A lone histidine, set in a loop, is the only aromatic residue in a largely helical site on an ASCH domain-containing protein from Lactiplantibacillus. A 74-residue minibinder is modelled against this site. All structures and binding effects here are predicted rather than measured.

Target sequence: MPTIKDYYLPKRPTLLFSLHPEPTQAIINGTKILEYRRRFFARPFQAFVYTTGDNGGIQLFLRCDQGLQLVPEQLALVGALLQHDAPTTTAAYFEGAKAGLALPITAFTTLPNIPLAQLRRQFENFVTPRSYVFLDQPDRQAQLDWLLTQPCESLTILDWRKRYAALATLLQK

Starting binder: NKKMKKLAKKIEKLMEELKKITKDDETKEILKNAEKFLKEIIKAMDKKGKKNDKTIRRYLKAMLKLLKKILKQQ

Predicted starting complex, target first:
Amino acid sequence: MPTIKDYYLPKRPTLLFSLHPEPTQAIINGTKILEYRRRFFARPFQAFVYTTGDNGGIQLFLRCDQGLQLVPEQLALVGALLQHDAPTTTAAYFEGAKAGLALPITAFTTLPNIPLAQLRRQFENFVTPRSYVFLDQPDRQAQLDWLLTQPCESLTILDWRKRYAALATLLQK
Amino acid sequence: NKKMKKLAKKIEKLMEELKKITKDDETKEILKNAEKFLKEIIKAMDKKGKKNDKTIRRYLKAMLKLLKKILKQQ
């Protein structure tokens, strides 16, 4: 049985960030391949994802490629075309913004949900992120080391560039 | 509104041409989703007042640009 360490890239920045249950499930189902943010870490990264809500916790580890800065109508268009996002929902999210980020998800694996209560018992300084935090810093190394030992499913690879080559130029603008 | 209808017709025509010449499965899926997007935007044009016209026009122009890029890559 693999662990997260088997898929961990030691030289890649390692984040913790939050998603609601619906986008988390959409990634796991393979229907979500882009995450949209107004502002975020834009270089390639890997991340544990804290899923919010009453039954929330860490249940997802993923990799993202270079963030793509796009204007709101492009974000709404690519979201609708690649993952069936409602254009009006995307437009509302980016209202007033000149640009936003599309973060391509290139791989993911799931792990048994680690609820918030367990994370807080294990690590006194565990916080759920408002945007994101780095786990690969000294003050969080113990949290990262523990998360790396967790069992997980086989890594699912998503080569968004190969799958959506016709859109690659638009997404890199 | 008639400018937006002309733009939607231009997009439909280009999409039909692309469907005939596109061979790879990923581009075929993008075109399928583009048809869904266009149908949703046309439905929105019939329902909403002037507040949505500018937003809809920008979406249609972005779609036309994308389809032209896909054609150029063929």

Replacements are always in the binder. Each mutant is compared with the template, the best design so far, and is discarded unless it improves on it.

Is the Leu66His mutant predicted to be a stronger binder?

Result: No, weaker. Leu66, on binder helix 3, rests against target Leu77, Leu167 and Leu170. With histidine, no reliable complex emerges, probably because a polar ring suits these leucines poorly.

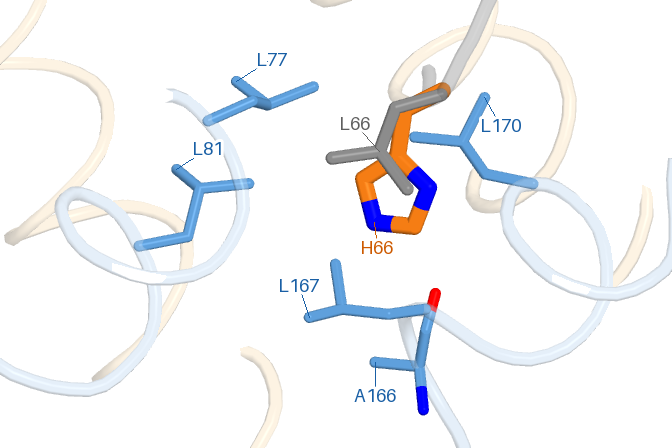
Leu66His near target Leu77, Leu167 and Leu170, with the old side chain gray, the new one orange and target residues blue. In every panel, a dashed line is a polar contact in that particular model; a bond that most other predictions lack is treated as absent in the text.

Which better describes the Glu26Asp and Ile30Lys mutant in prediction: stronger than the template, or weaker?

Result: Weaker. On binder helix 2, Glu26 grazes target Lys162, Arg163 and Tyr164, while Ile30 meets target Leu167. The mutant's placement is uncertain. A charge beside that leucine may be costly, but the shorter acid could also contribute.

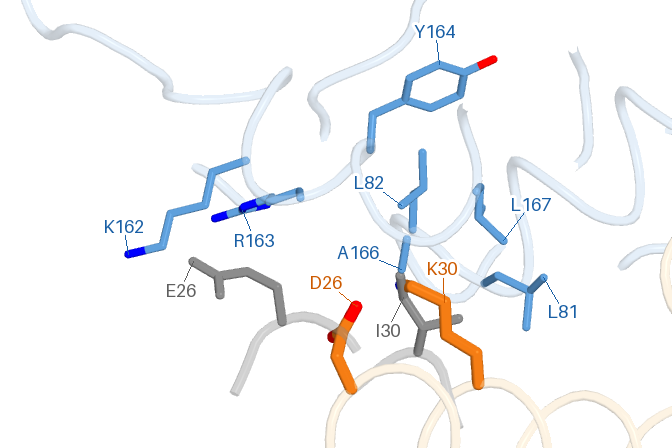
Glu26Asp and Ile30Lys near target Lys162, Arg163, Tyr164 and Leu167.

Are Glu26Ile and Leu66Arg together expected to enhance or reduce affinity?

Result: They are expected to reduce it. No dependable binding arrangement is found. Arginine brings charge among the target leucines, which would fit the histidine result, though removing the binder's acid beside target Lys162 may matter too.

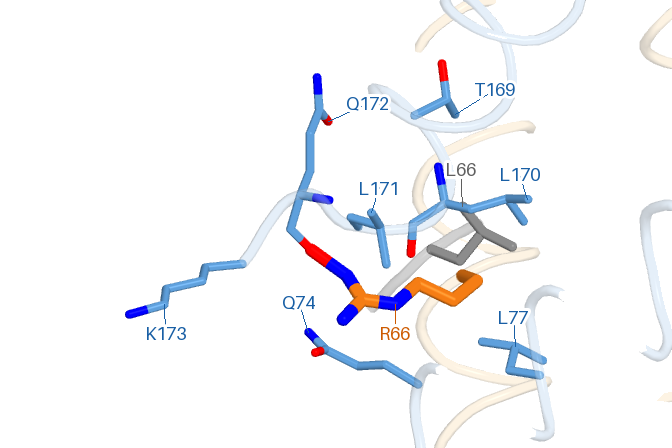
Leu66Arg near target Leu77 and Leu170.

Are Ile30Leu and Ala62Val together neutral for predicted binding?

Result: No, they are beneficial. Binder residue 30 moves from target Leu167 to Leu81 and Tyr164. On helix 3, Ala62 only brushes target Glu73 and Leu77, whereas valine settles against Gln74 and Leu77. Binder Gln73 also gains a hydrogen bond to the target's Ala166 backbone. Fuller nonpolar packing is a plausible cause, though neither replacement can be credited alone. Both enter the template.

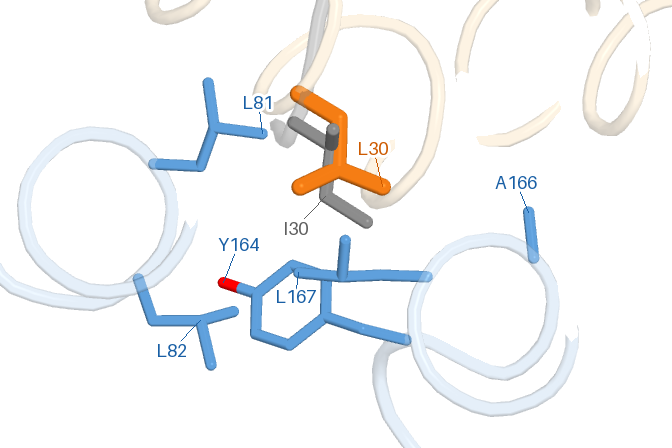
Ile30Leu near target Leu81, Tyr164 and Leu167.

Is the Asn33Glu mutant worth pursuing for predicted binding?

Result: Yes, it is expected to bind better. Asn33, on binder helix 2, touches target Leu81 and hydrogen-bonds to its backbone. The longer glutamate still touches Leu81 but reaches target His84, packing against it and forming a hydrogen bond. This apparently outweighs losing the backbone bonds to target Leu81 and, from binder Gln73, Ala166. Glu33 is kept.

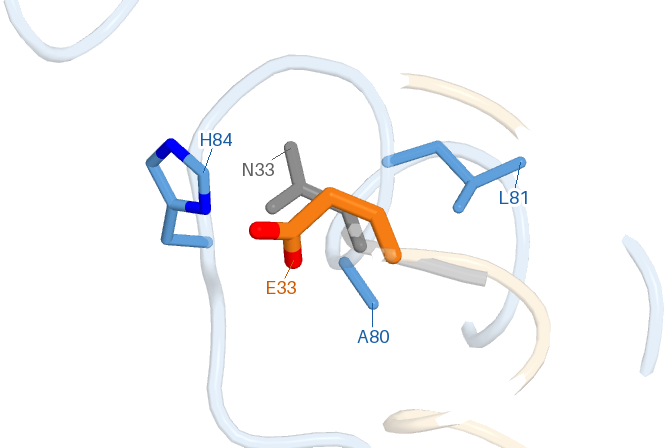
Asn33Glu near target Ala80, Leu81 and His84.

Does the Tyr59Thr mutant gain or lose computed affinity?

Result: It loses a great deal. Tyr59, on binder helix 3, lies against target Glu73, which the short threonine scarcely reaches. Binder Leu30, Phe37 and Ile41 also lose contacts, suggesting that the ring helps seat helix 2.

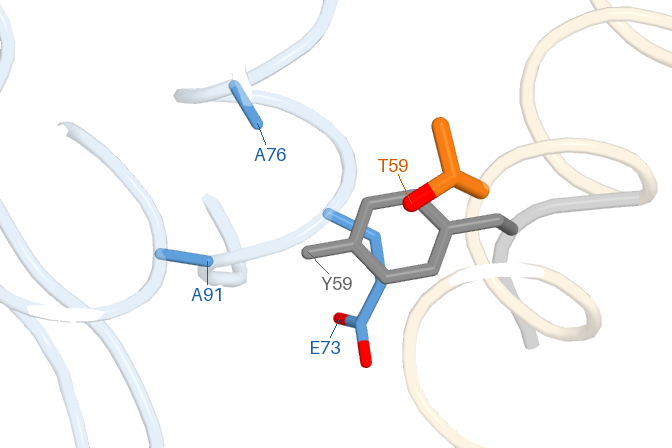
Tyr59Thr near target Glu73, Ala76 and Ala91.

Is the Phe37Tyr mutant predicted to bind more strongly?

Result: No, more weakly. Phe37, on binder helix 2, covers target Ala76, Leu77, Ala80 and Pro87. Tyrosine retains these except Ala76. Its hydroxyl probably fits poorly in such a nonpolar patch.

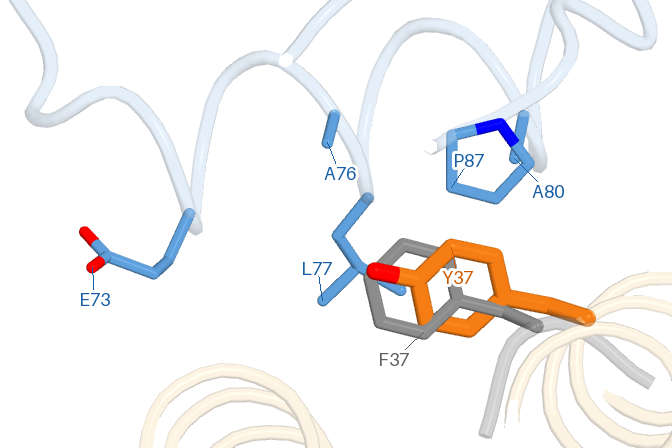
Phe37Tyr near target Ala76, Leu77, Ala80 and Pro87.

Is the Ile42Ala and Lys51Leu mutant modelled as stronger than the template, or weaker?

Result: Weaker. Binder residue 42, on helix 2, has no lasting target contact in either form. In the binder's loop, Lys51 has none either, but leucine reaches target Thr88. Contacts elsewhere are both gained and lost, and do not explain the decline. Shrinking Ile42 might loosen the binder's own fold.

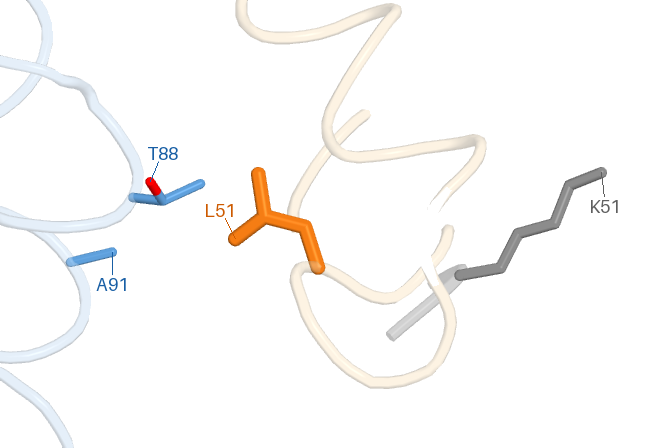
Lys51Leu near target Thr88 and Ala91, with the old binder laid onto the new pose.

Should Leu66Ile with Gln73Ile enhance or reduce predicted affinity?

Result: The pair is expected to reduce it sharply. Ile66 keeps leucine's contacts with target Leu77 and Leu170 and adds Leu167. Further along helix 3, binder Ile73 still touches target Ala166 but cannot make glutamine's hydrogen bond to Thr169. That loss, or isoleucine's different branching at position 66, may be responsible.

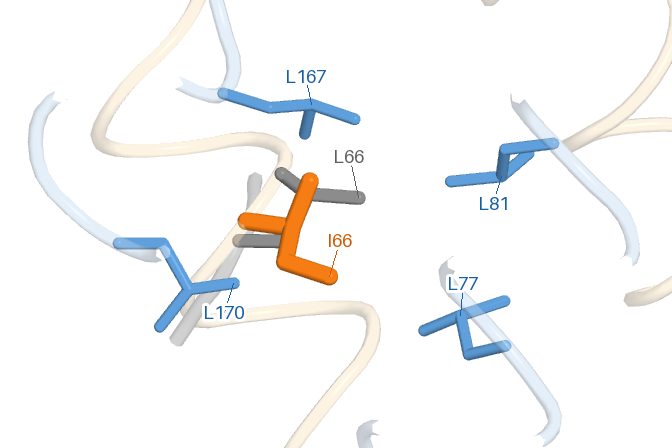
Leu66Ile near target Leu77, Leu167 and Leu170.

Is Lys69Asn a neutral change for computed binding?

Result: Yes, about neutral. Lys69, on binder helix 3, touches target Leu170 and hydrogen-bonds to its backbone, while asparagine simply rests against Thr169. The bond seems dispensable. The template keeps lysine.

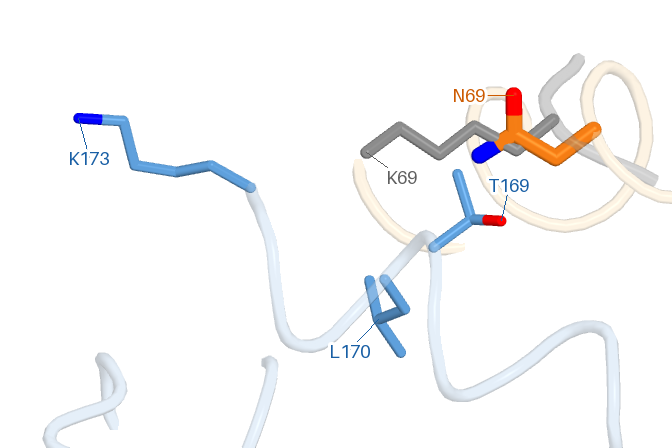
Lys69Asn near target Thr169, Leu170 and Lys173.

Do the predictions make the Phe37Lys mutant worth pursuing?

Result: No, it is expected to bind far worse. Without the ring over target Ala76, Leu77, Ala80 and Pro87, the binder cannot be placed convincingly. A flexible, charged chain is presumably a poor cover for this patch.

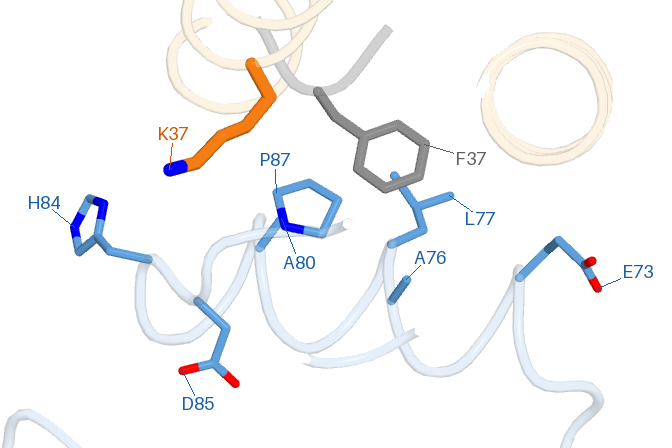
Phe37Lys near target Ala76, Leu77, Ala80 and Pro87.

Does the Glu33Lys and Lys69Tyr mutant gain or lose modelled affinity?

Result: It loses heavily. Binder Lys33 still touches target Leu81 and His84, but hydrogen-bonds to the Leu81 backbone in place of the histidine. Binder Tyr69 leaves target Leu170 for Ala166 and Thr169, bonding to the Ala165 backbone. Since position 69 tolerates asparagine, suspicion falls on the lost histidine bond, although tyrosine's bulk could also hurt.

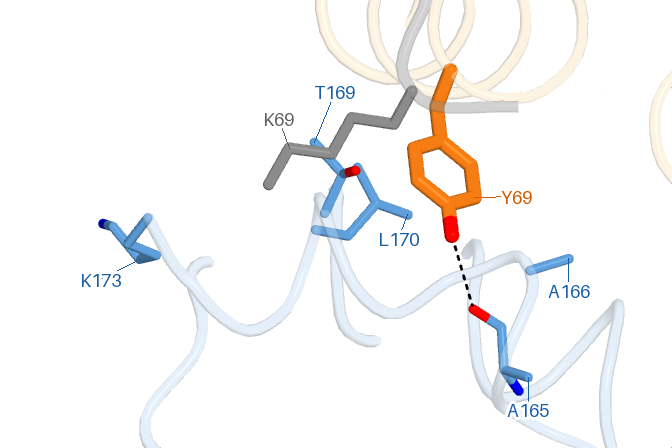
Lys69Tyr near target Ala165, Ala166, Thr169 and Leu170.

Is the Arg58Lys and Leu66Phe mutant a stronger binder in prediction?

Result: Yes, stronger. On binder helix 3, Lys58 stays against target Glu73 but lacks arginine's salt bridge to it. Phe66 keeps target Leu77 and Leu170 and extends to Leu81 and Leu167. Broader nonpolar coverage is the likelier source of the gain, though the replacements are not separated here. Both join the template.

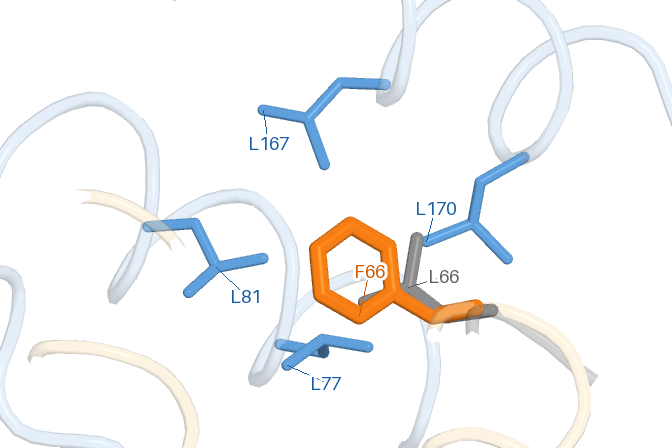
Leu66Phe near target Leu77, Leu81, Leu167 and Leu170.

Is the Lys51Leu mutant predicted to be stronger than the template, or weaker?

Result: Stronger. Leucine again gives the binder's loop a contact with target Thr88 that lysine lacks, perhaps through the threonine's methyl group. Binder Glu26 also gains a salt bridge to target Lys162, and binder Leu30 meets Ala166. This points to Ile42Ala as the earlier liability, although the template has changed since. Leu51 is carried forward.

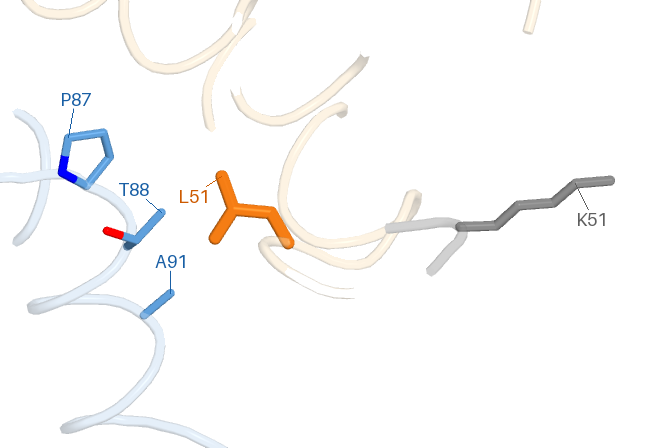
Lys51Leu near target Pro87, Thr88 and Ala91, with the old binder laid onto the new pose.

Is Tyr59Thr expected to enhance or reduce affinity on this template?

Result: It is expected to reduce it. Binder Tyr59 now spans target Glu73, Ala76 and Pro87, and threonine retains only Glu73. Binder Val62 also loses target Leu77. Again, threonine seems too short.

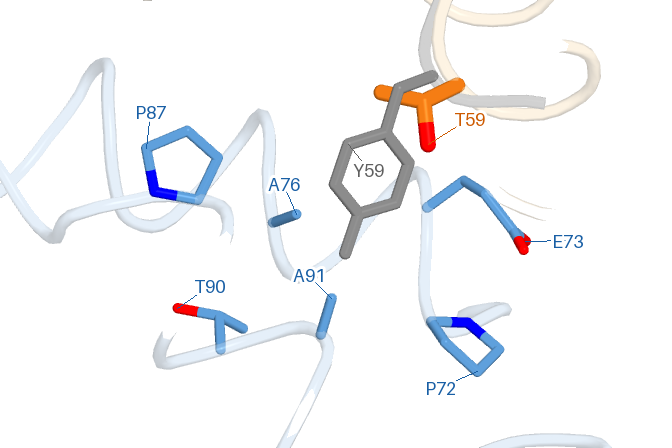
Tyr59Thr near target Glu73, Ala76 and Pro87.

Is Phe66Ile neutral as far as predicted binding goes?

Result: No, it is detrimental. In the current template, binder Phe66 touches target Leu77, Leu81, Thr169 and Leu170. Isoleucine keeps the Leu77 and Leu170 contacts and picks up Leu171, but gives up Leu81 and Thr169. Shape evidently matters here as well as hydrophobicity.

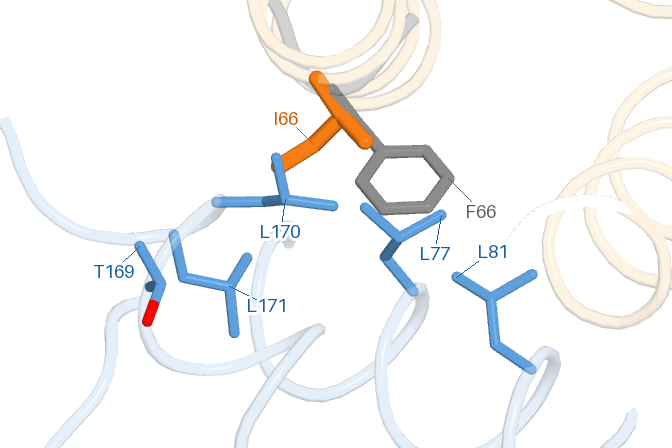
Phe66Ile near target Leu77, Leu81, Leu170 and Leu171.

Is the Tyr59Thr and Gln73Ser mutant worth pursuing for computed binding?

Result: No, it is expected to bind much worse. Binder Thr59 again misses target Ala76 and Pro87, and binder Ser73 loses glutamine's hydrogen bond to target Thr169. The salt bridge from binder Glu26 to target Lys162 disappears too. The drop exceeds that of Tyr59Thr alone, suggesting that the glutamine contributes.

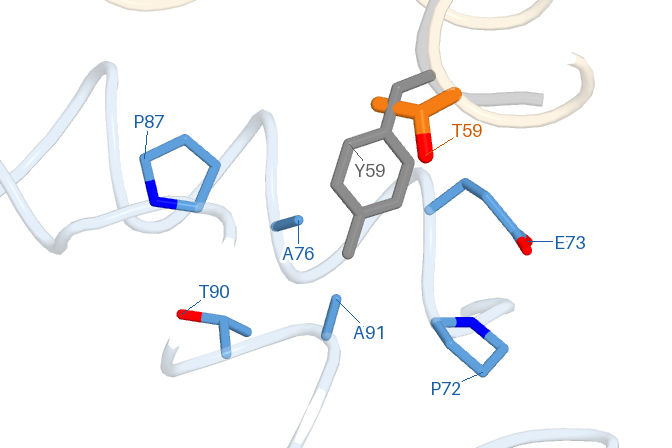
Tyr59Thr near target Glu73, Ala76 and Pro87.

Does the Phe37Leu mutant gain or lose predicted affinity?

Result: It loses a large amount. The contacts of binder Phe37 with target Ala76, Leu77, Ala80 and Pro87 give way to an unresolved binding arrangement. Leucine is nonpolar too, so the patch appears to need the ring's size and flat shape.

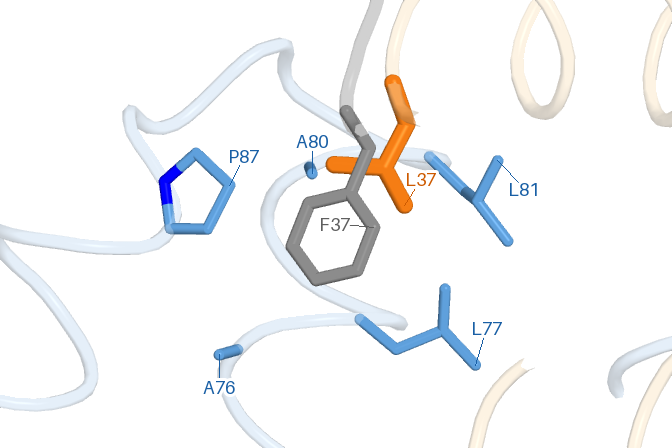
Phe37Leu near target Ala76, Leu77, Ala80 and Pro87.

The best design overall carries Ile30Leu, Asn33Glu, Lys51Leu, Arg58Lys, Ala62Val and Leu66Phe. It is predicted to bind far better than the starting design, with a confidently modelled interface.

Final binder: NKKMKKLAKKIEKLMEELKKITKDDETKELLKEAEKFLKEIIKAMDKKGKLNDKTIRKYLKVMLKFLKKILKQQ

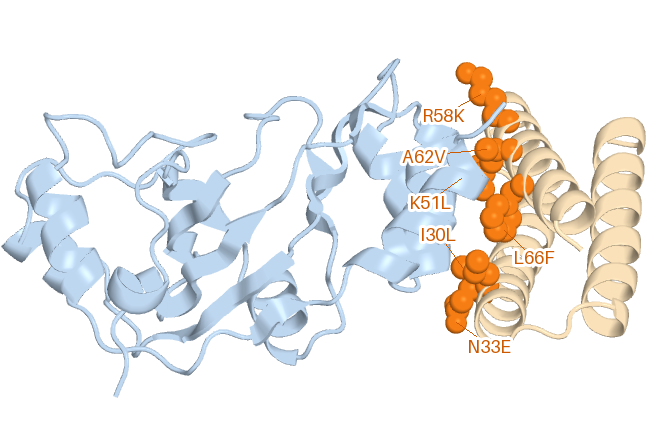
The whole final complex, with the target pale blue, the binder pale orange and side chains that differ from the start as orange spheres.

The predictions favor a binder built around aromatic side chains: Phe37 over target Ala76, Leu77, Ala80 and Pro87, Tyr59 across target Glu73, Ala76 and Pro87, and Phe66 against target Leu77, Leu81 and Leu170. Around them, they favor the nonpolar pair Leu30 and Val62, and Leu51 beside target Thr88.

The preferred polar contacts are binder Glu33 to target His84 and, less certainly, binder Gln73 to target Thr169 and binder Glu26 to target Lys162. Binder position 69 accepts lysine or asparagine, and position 58 can do without its salt bridge.

The predictions disfavor tyrosine, lysine or leucine at binder position 37, threonine at 59, and histidine or isoleucine at 66. On the weaker evidence of paired replacements, they also argue against a positive charge at 30, 33 or 66, and against trimming Ile42.